A nanobody against an ABM domain: review of the interface mutations

The site on this target, an ABM domain-containing protein from Alphaproteobacteria, posed two chemical problems at once. Part of it was a β-strand, whose backbone could accept a partner only in the right alignment, and part was a helical surface where hydrophobic side chains lay among charged and polar ones. A single binder surface had to suit both. All structures and binding outcomes described here were computed from models of the complex, and none was measured.

Target sequence: MTRPQTDGYVVVVEFLVRGDLLNQFREAMMENAATSLRDEPGCSVFDVCQDSEQPERIHLYEVYGSRADFDFHLKSAHFLSFNEASQPWVLEKKVQTFERIAAPSGGH

Starting nanobody sequence: EVQLVESGGGVVQPGGSLRLSCAASGFTLNYYAMYWYRQAAGIERELIASITSDGLTKYVDSVKGRFTISRDNSENTMYLQMNSLRAEDTGLYYCASLLSPRPSSNTIYLYWGQGTLVTVSS

The two are predicted to dock like this:
Amino acid sequence: MTRPQTDGYVVVVEFLVRGDLLNQFREAMMENAATSLRDEPGCSVFDVCQDSEQPERIHLYEVYGSRADFDFHLKSAHFLSFNEASQPWVLEKKVQTFERIAAPSGGH
Amino acid sequence: EVQLVESGGGVVQPGGSLRLSCAASGFTLNYYAMYWYRQAAGIERELIASITSDGLTKYVDSVKGRFTISRDNSENTMYLQMNSLRAEDTGLYYCASLLSPRPSSNTIYLYWGQGTLVTVSS
């Protein structure tokens, strides 16, 4: 089975953040997400989500053109800066990667 | 199975020294960034030292010049040499790394050891 040429490489990240540092984390993450979308041609989605019942739990949904585009992201100055600054604020972290095999249109 | 096991904690007087160990199994420690955290009573864990896969070290200001992180590839072990210990260094010390639990897994977790207790008291 062949995959579409623009399937994408999906990265899902889950954080548990110290509650007293959640505002700092969200501000830093918002800047990292915006910079990734602006400065990385290979980054097409960078959604920052928060659990409504547990605000200290943050989820990311990221889409890159390929694994190599994600590797470029990991070496970028904005990611490295975010990662270094936020490391003390994080209690739990999980990263999962997927090859996206379909992106059906949801409409609109 | 990925495991991190700290050891070397104990009771020391102010000005004393301890060397903590973090023995890794289930992965090659040398290929990953490794971290030391500490947790004082009533406070969340704080990062105090890190070492990258190519050996670059960083420290928070409160331990800089007193603590030295290193690793021994032949023993698959990371160390924290703690000198000039102070009462405020008392706490539970953890090592951590962000890594995959199995080869070819698409999942990476932040793994923690169980911690080793350091008590600095006169």

Residues were numbered sequentially along each chain, without an antibody numbering scheme. In the starting model, the binder's third complementarity-determining loop, CDR3, ran alongside the target strand. Binder Asn106, Ile108 and Leu110 made backbone hydrogen bonds with target Thr97, Val95 and Lys93, respectively. Between them, binder Thr107 and Tyr109 rested on target Lys94, while binder Leu98 lay against target Lys93. Elsewhere, binder Tyr35 hydrogen-bonded to target Gln87, and binder Glu44 touched target Arg18. Each step mutated the parent sequence, meaning the best nanobody up to that point.

Step 1 was Asn106Tyr, and the variant's predicted grip on the target loosened. In CDR3, the asparagine had paired its backbone with target Thr97 and made a further hydrogen bond to that residue's backbone. The tyrosine variant could not be placed reliably, so its contacts were unknown. A long aromatic side chain probably could not reproduce the short-range bond of a small amide.

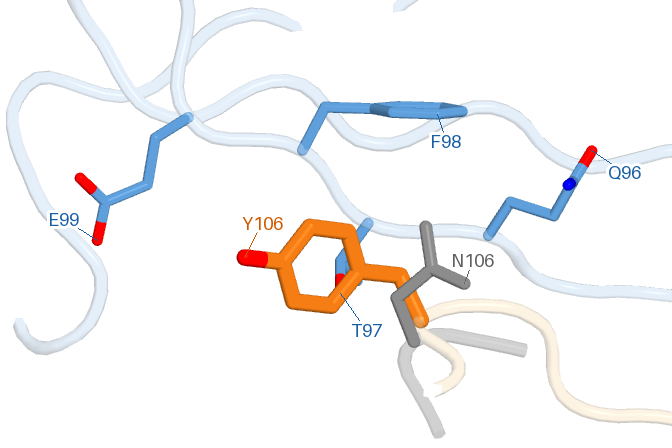
Asn106Tyr overlaid on the parent pose, with the old side chain in gray, the new one in orange and target Gln96, Thr97, Phe98 and Glu99 in blue. Here and below, any dashes link polar atoms that lie close in one sampled model; the description keeps to bonds found in a majority of the models.

In the Thr107Ile variant of step 2, the modelled interaction with the target was weakened. Binder Thr107 had sat against target Lys94 and Gln96, and no dependable arrangement emerged for its replacement. Isoleucine kept the branched shape but gave up the hydroxyl and added bulk, which suggested that a small polar residue better suited these two polar neighbors.

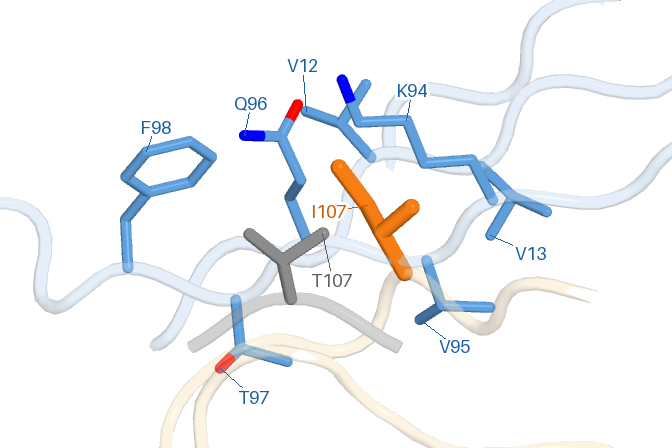
Thr107Ile overlaid on the parent pose, near target Lys94, Val95 and Gln96.

Under Thr107His + Ile108Tyr + Tyr109Trp, in step 3, the interface was predicted to become weaker. These consecutive CDR3 residues had covered target Lys94 and Gln96 and supplied the backbone pairing with target Val95. With all three enlarged, the binding geometry became uncertain. Crowding along the strand was plausible, but no single mutation could be blamed.

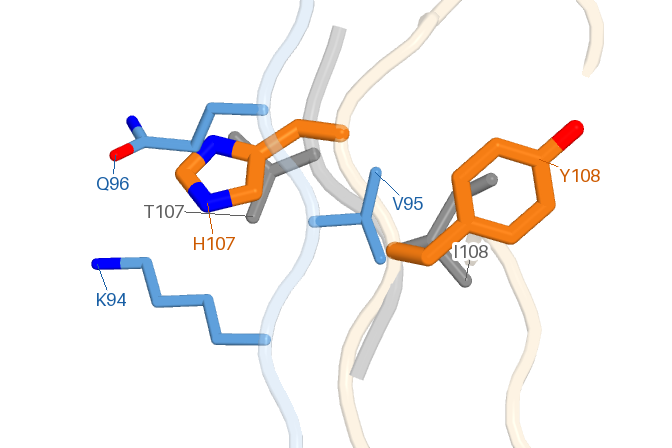
Thr107His and Ile108Tyr on the parent pose, with target Lys94, Val95 and Gln96.

Step 4 swapped in Asn106Asp + Thr107Arg + Leu110Phe, and the nanobody ended up a weaker predicted binder. The original residues had spanned the target strand from Lys93 to Thr97, whereas the variant gave no trustworthy complex. Aspartate lacked the amide's hydrogen-bond donor, arginine brought positive charge near target Lys94, and phenylalanine changed the shape presented to target Lys93. Any of these might have contributed.

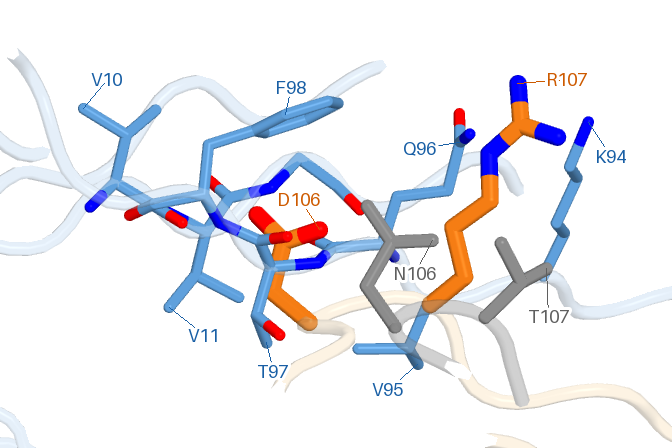
Asn106Asp and Thr107Arg on the parent pose, with target Lys94, Gln96 and Thr97.

Step 5 moved to CDR2 with Lys58Tyr, and the computed grip loosened. Binder Lys58 had only grazed target Glu84, and the tyrosine's position could not be established. Losing a positive charge near that glutamate may have mattered, although so faint a contact did not fully explain the result.

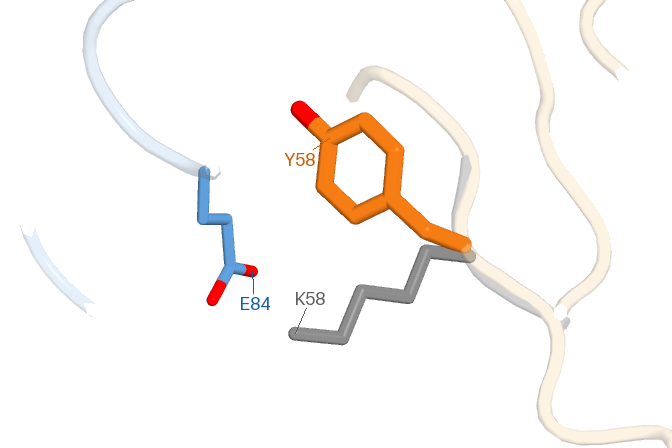
Lys58Tyr overlaid on the parent pose, with target Glu84.

In step 6, the Leu98Ile + Tyr109Phe variant had a weakened predicted interaction. In CDR3, Leu98 had leaned on target Lys93 and Tyr109 on target Lys94, where the lysines' long hydrocarbon stems offered packing surface. The mutations only moved a branch point and removed a hydroxyl, yet the model no longer settled on a clear binding mode. Their separate effects remained unknown.

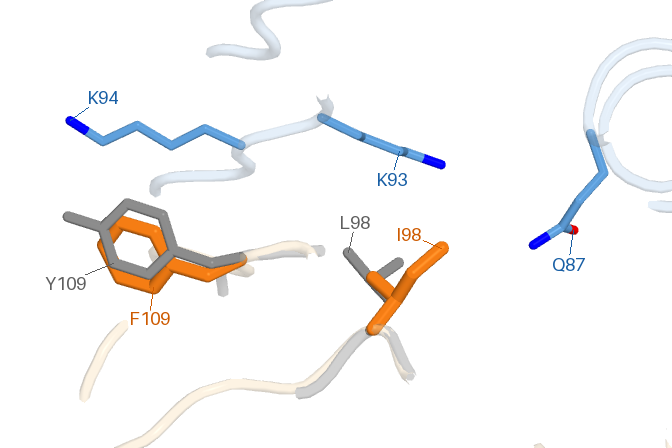
Leu98Ile + Tyr109Phe on the parent pose, with target Gln87, Lys93 and Lys94.

Under Asn106Ile, in step 7, the interface was expected to become weaker. The variant's placement was uncertain, but an isoleucine side chain had no means of hydrogen-bonding to the backbone of target Thr97. Together with the tyrosine result, this pointed to a role for the compact polar amide that neither aromatic nor aliphatic bulk had filled.

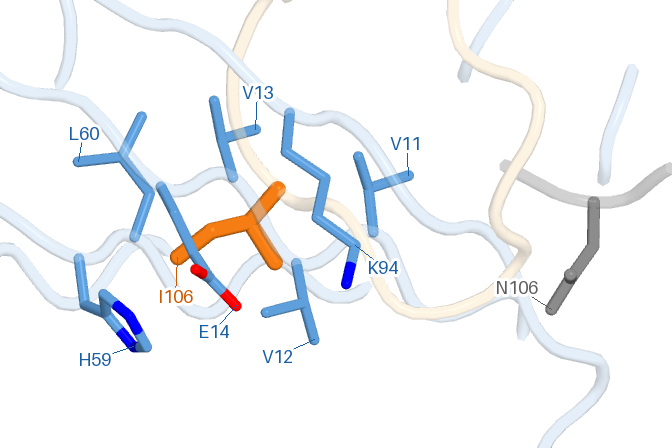
Asn106Ile on the parent pose, with target residues including Val12, Glu14, His59 and Lys94.

Step 8 introduced Thr107Ile + Tyr109Pro + Leu110Ile and left a weaker binder in the prediction. The parent residues had contacted target Lys93, Lys94 and Gln96, and no new contacts could be assigned with confidence. Thr107Ile had already been unfavorable alone, and proline may also have distorted the paired stretch of CDR3. The starting nanobody remained the parent sequence.

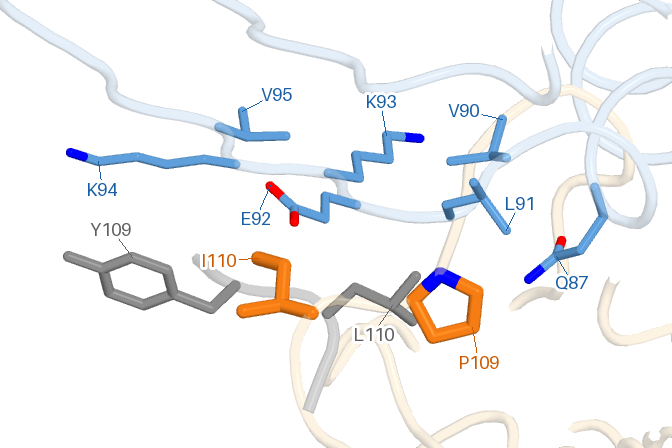
Tyr109Pro and Leu110Ile on the parent pose, with target Gln87, Lys93 and Lys94.

Step 9 was Ile108Phe, and the predicted grip tightened greatly. This CDR3 position made the same backbone hydrogen bond with target Val95 before and after. The gains appeared elsewhere: binder framework residue Tyr37 bonded to the backbone of target Glu84 and lay against target Pro88, and binder Leu98 reached target Val95. The aromatic ring may have helped the loop and framework seat together, since its own contacts did not account for the improvement. Phe108 was carried into the new parent sequence.

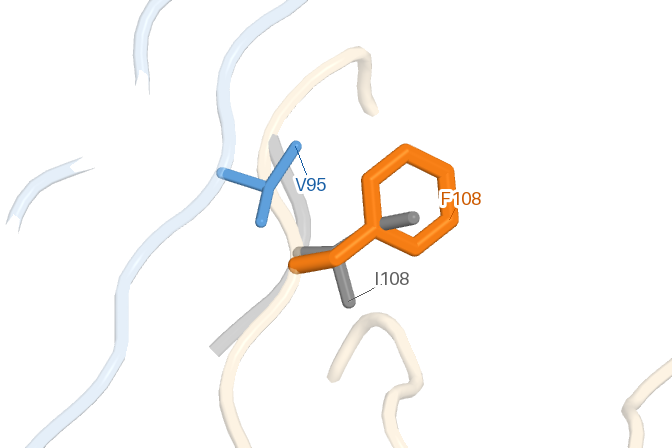
Ile108Phe, shown with target Val95.

In the Tyr109Phe + Leu110Glu variant of step 10, the computed interaction was greatly weakened. Binder Tyr109 had rested on target Lys94, while Leu110 had fitted against target Gln87 and Lys93 and paired with the latter's backbone. No reliable complex was obtained. Although glutamate could in principle attract a lysine, placing a charge where leucine had packed was probably costly. The lost tyrosine hydroxyl may also have counted.

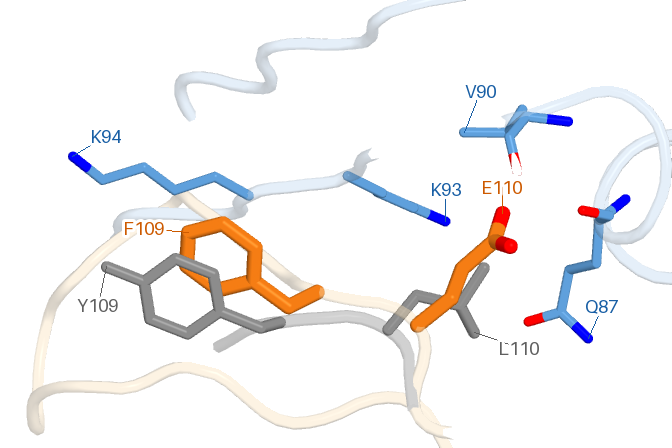
Tyr109Phe + Leu110Glu on the parent pose, with target Gln87, Val90, Lys93 and Lys94.

Under Asn106Thr + Tyr109Asn + Leu110Asn, in step 11, the modelled interface became far weaker. The mutations removed the amide near target Thr97 and put small polar groups in place of the side chains covering target Gln87, Lys93 and Lys94. The binder's position was left unresolved. All three new residues could still form backbone hydrogen bonds, which suggested that strand pairing needed side-chain support.

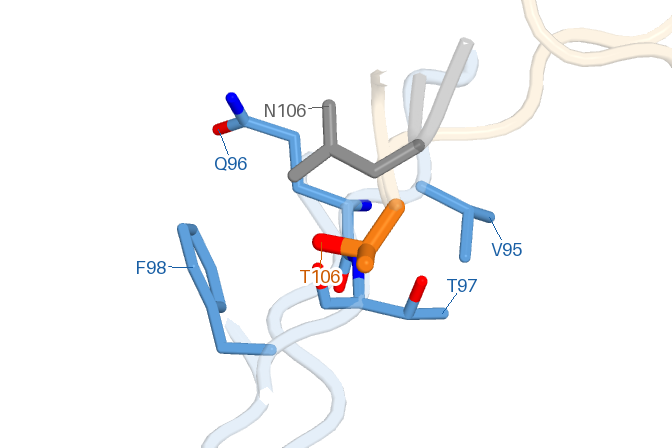
Asn106Thr on the parent pose, with target Val95, Gln96, Thr97 and Phe98.

Step 12 swapped in Leu110Phe alone, and the nanobody ended up a far weaker predicted binder. Leucine had fitted against target Gln87 and Lys93, but the phenylalanine variant found no convincing fit. Because both side chains were hydrophobic, the likely difference was size and shape, with a broad, rigid ring poorly suited to this end of the paired strand.

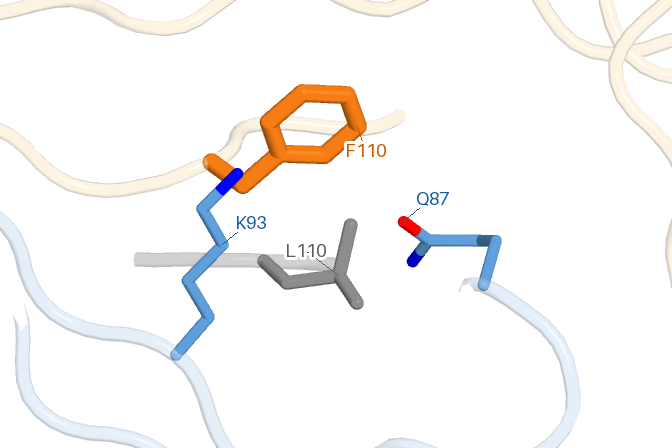
Leu110Phe, shown with target Gln87 and Lys93.

With Leu98Gln + Asn106Tyr in step 13, the predicted grip loosened sharply. Binder Leu98 had contacted target Lys93 and Val95, and Asn106 had bonded to target Thr97. Neither replacement could be located dependably. Asn106Tyr had been unfavorable by itself, and a polar glutamine beside the target valine may have added to the cost.

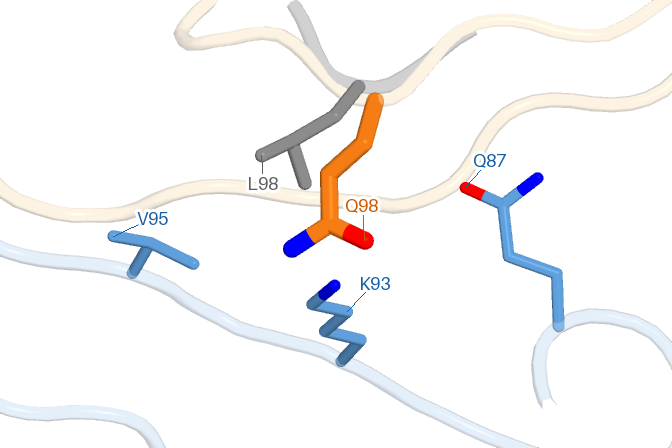
Leu98Gln on the parent pose, with target Gln87, Lys93 and Val95.

In step 14, the modelled interaction of the Leu98Trp + Leu110Ile variant was much weakened. The two binder leucines had shared target Lys93, with Leu98 also touching target Val95 and Leu110 target Gln87. The variant remained hydrophobic at both positions but yielded no well-defined complex. This again suggested that shape mattered, whether the trouble was tryptophan's bulk, isoleucine's branching or both.

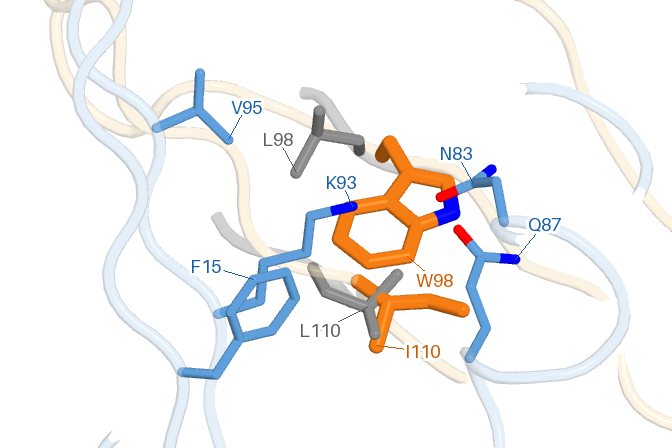
Leu98Trp + Leu110Ile on the parent pose, with target Gln87, Lys93 and Val95.

Under Leu56Asp, in step 15, the interface was predicted to become far weaker. Neither leucine nor aspartate at this CDR2 position made a consistent contact with the target. Elsewhere, binder Tyr37 lost its hydrogen bond to the backbone of target Glu84. An indirect change in seating was possible, but the local contacts offered no explanation. The parent sequence still carried only Ile108Phe.

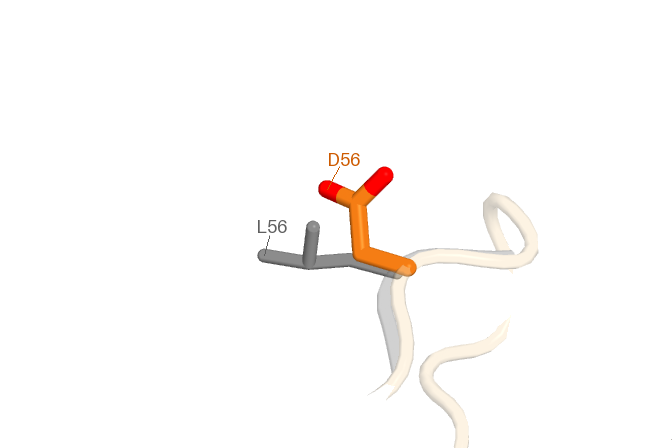
Leu56Asp, with the earlier binder overlaid on the variant's pose and no target residue near enough to draw.

Step 16 swapped in Tyr32Leu + Leu56Asp + Phe108Tyr, and the nanobody ended up a far stronger predicted binder. In CDR1, Tyr32 had made no lasting contact, whereas Leu32 lay against target Phe70 and Val95, joining hydrophobic residues of a helix and the strand. Binder Asp56 now formed a salt bridge with target Lys75, and Tyr108 kept the backbone bond to target Val95.

The nanobody also shifted on the target. Its Tyr37 left target Glu84 and Pro88 to bond with target Asn83 and rest on target Gln87, while its Arg45 exchanged contact with target Pro88 for a hydrogen bond to Gln87. Since Leu56Asp alone had been strongly unfavorable, its value apparently depended on an orientation that brought the lysine within reach. No mutation could be credited individually, and all three entered the parent sequence.

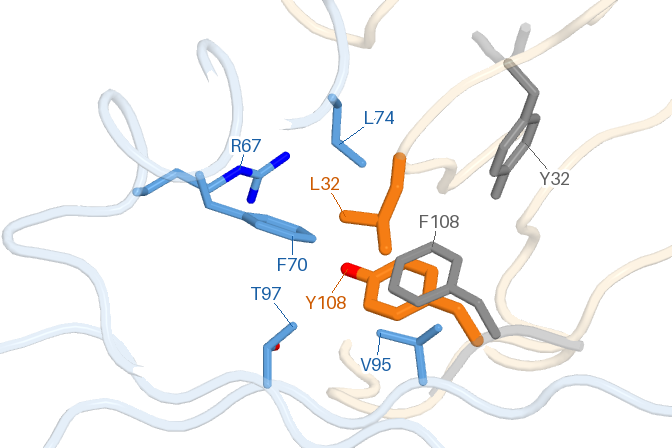
Tyr32Leu and Phe108Tyr, shown with target Arg67, Phe70, Leu74, Val95 and Thr97.

Step 17 was Tyr35Trp + Thr52Phe, and the computed grip tightened. In CDR1, Tyr35 had brushed target Phe79, Leu80 and Asn83, and tryptophan lightly touched only the latter two. In CDR2, Phe52 met target Leu74 and Lys75 as threonine had, presumably offering more nonpolar surface to the leucine and the lysine stem. A close approach between the negative charges of binder Glu46 and target Glu84 also disappeared. Either effect could have helped, and the two mutations were kept without being tested separately.

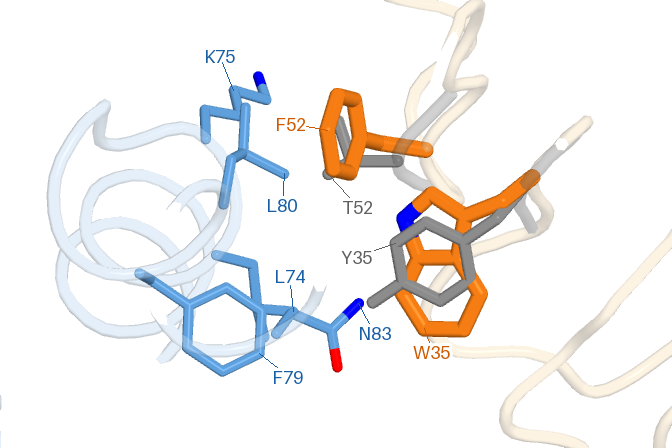
Tyr35Trp + Thr52Phe, shown with target Leu74, Lys75, Phe79, Leu80 and Asn83.

The best design overall was therefore Tyr32Leu + Tyr35Trp + Thr52Phe + Leu56Asp + Ile108Tyr relative to the start. It was predicted to bind far better than the starting nanobody, and its interface was modelled with confidence.

Final nanobody sequence: EVQLVESGGGVVQPGGSLRLSCAASGFTLNYLAMWWYRQAAGIERELIASIFSDGDTKYVDSVKGRFTISRDNSENTMYLQMNSLRAEDTGLYYCASLLSPRPSSNTYYLYWGQGTLVTVSS

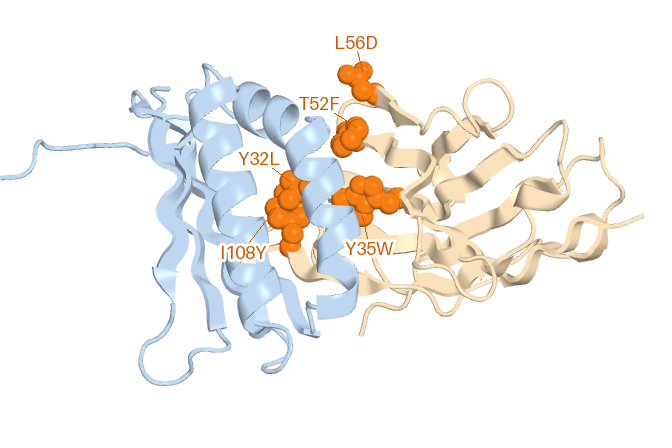
The whole final complex, with the target in pale blue, the binder in pale orange and the side chains that differ from the start as orange spheres.

Along the target strand, the predictions favored a CDR3 that paired through binder positions 106, 108 and 110 with target Thr97, Val95 and Lys93. They favored a small amide at 106, threonine at 107, an aromatic ring at 108 and leucine at 110. Binder Leu98 and Tyr109 completed the packing on the target lysines, although these two were only ever changed in combinations.

Across the helices, the favored binder placed an aliphatic residue at 32 against target Phe70 and Val95, an aromatic one at 52 against target Leu74 and Lys75, and aspartates at 54 and 56 to pair with that lysine. Binder Ser53 bonded to target Arg67. The framework contributed too, with Tyr37 bonding to target Asn83, Leu47 covering target Leu80 and Glu84, and Arg45 and Trp112 lying against target Gln87. One possible repulsion remained, between binder Asp54 and target Asp71.

The predictions argued against bulky or hydrophobic replacements at binder positions 106 and 107, tyrosine in place of Lys58, and an aspartate at 56 with no positive partner in reach. They also disfavored every variant that replaced Leu110, even those that kept the position hydrophobic.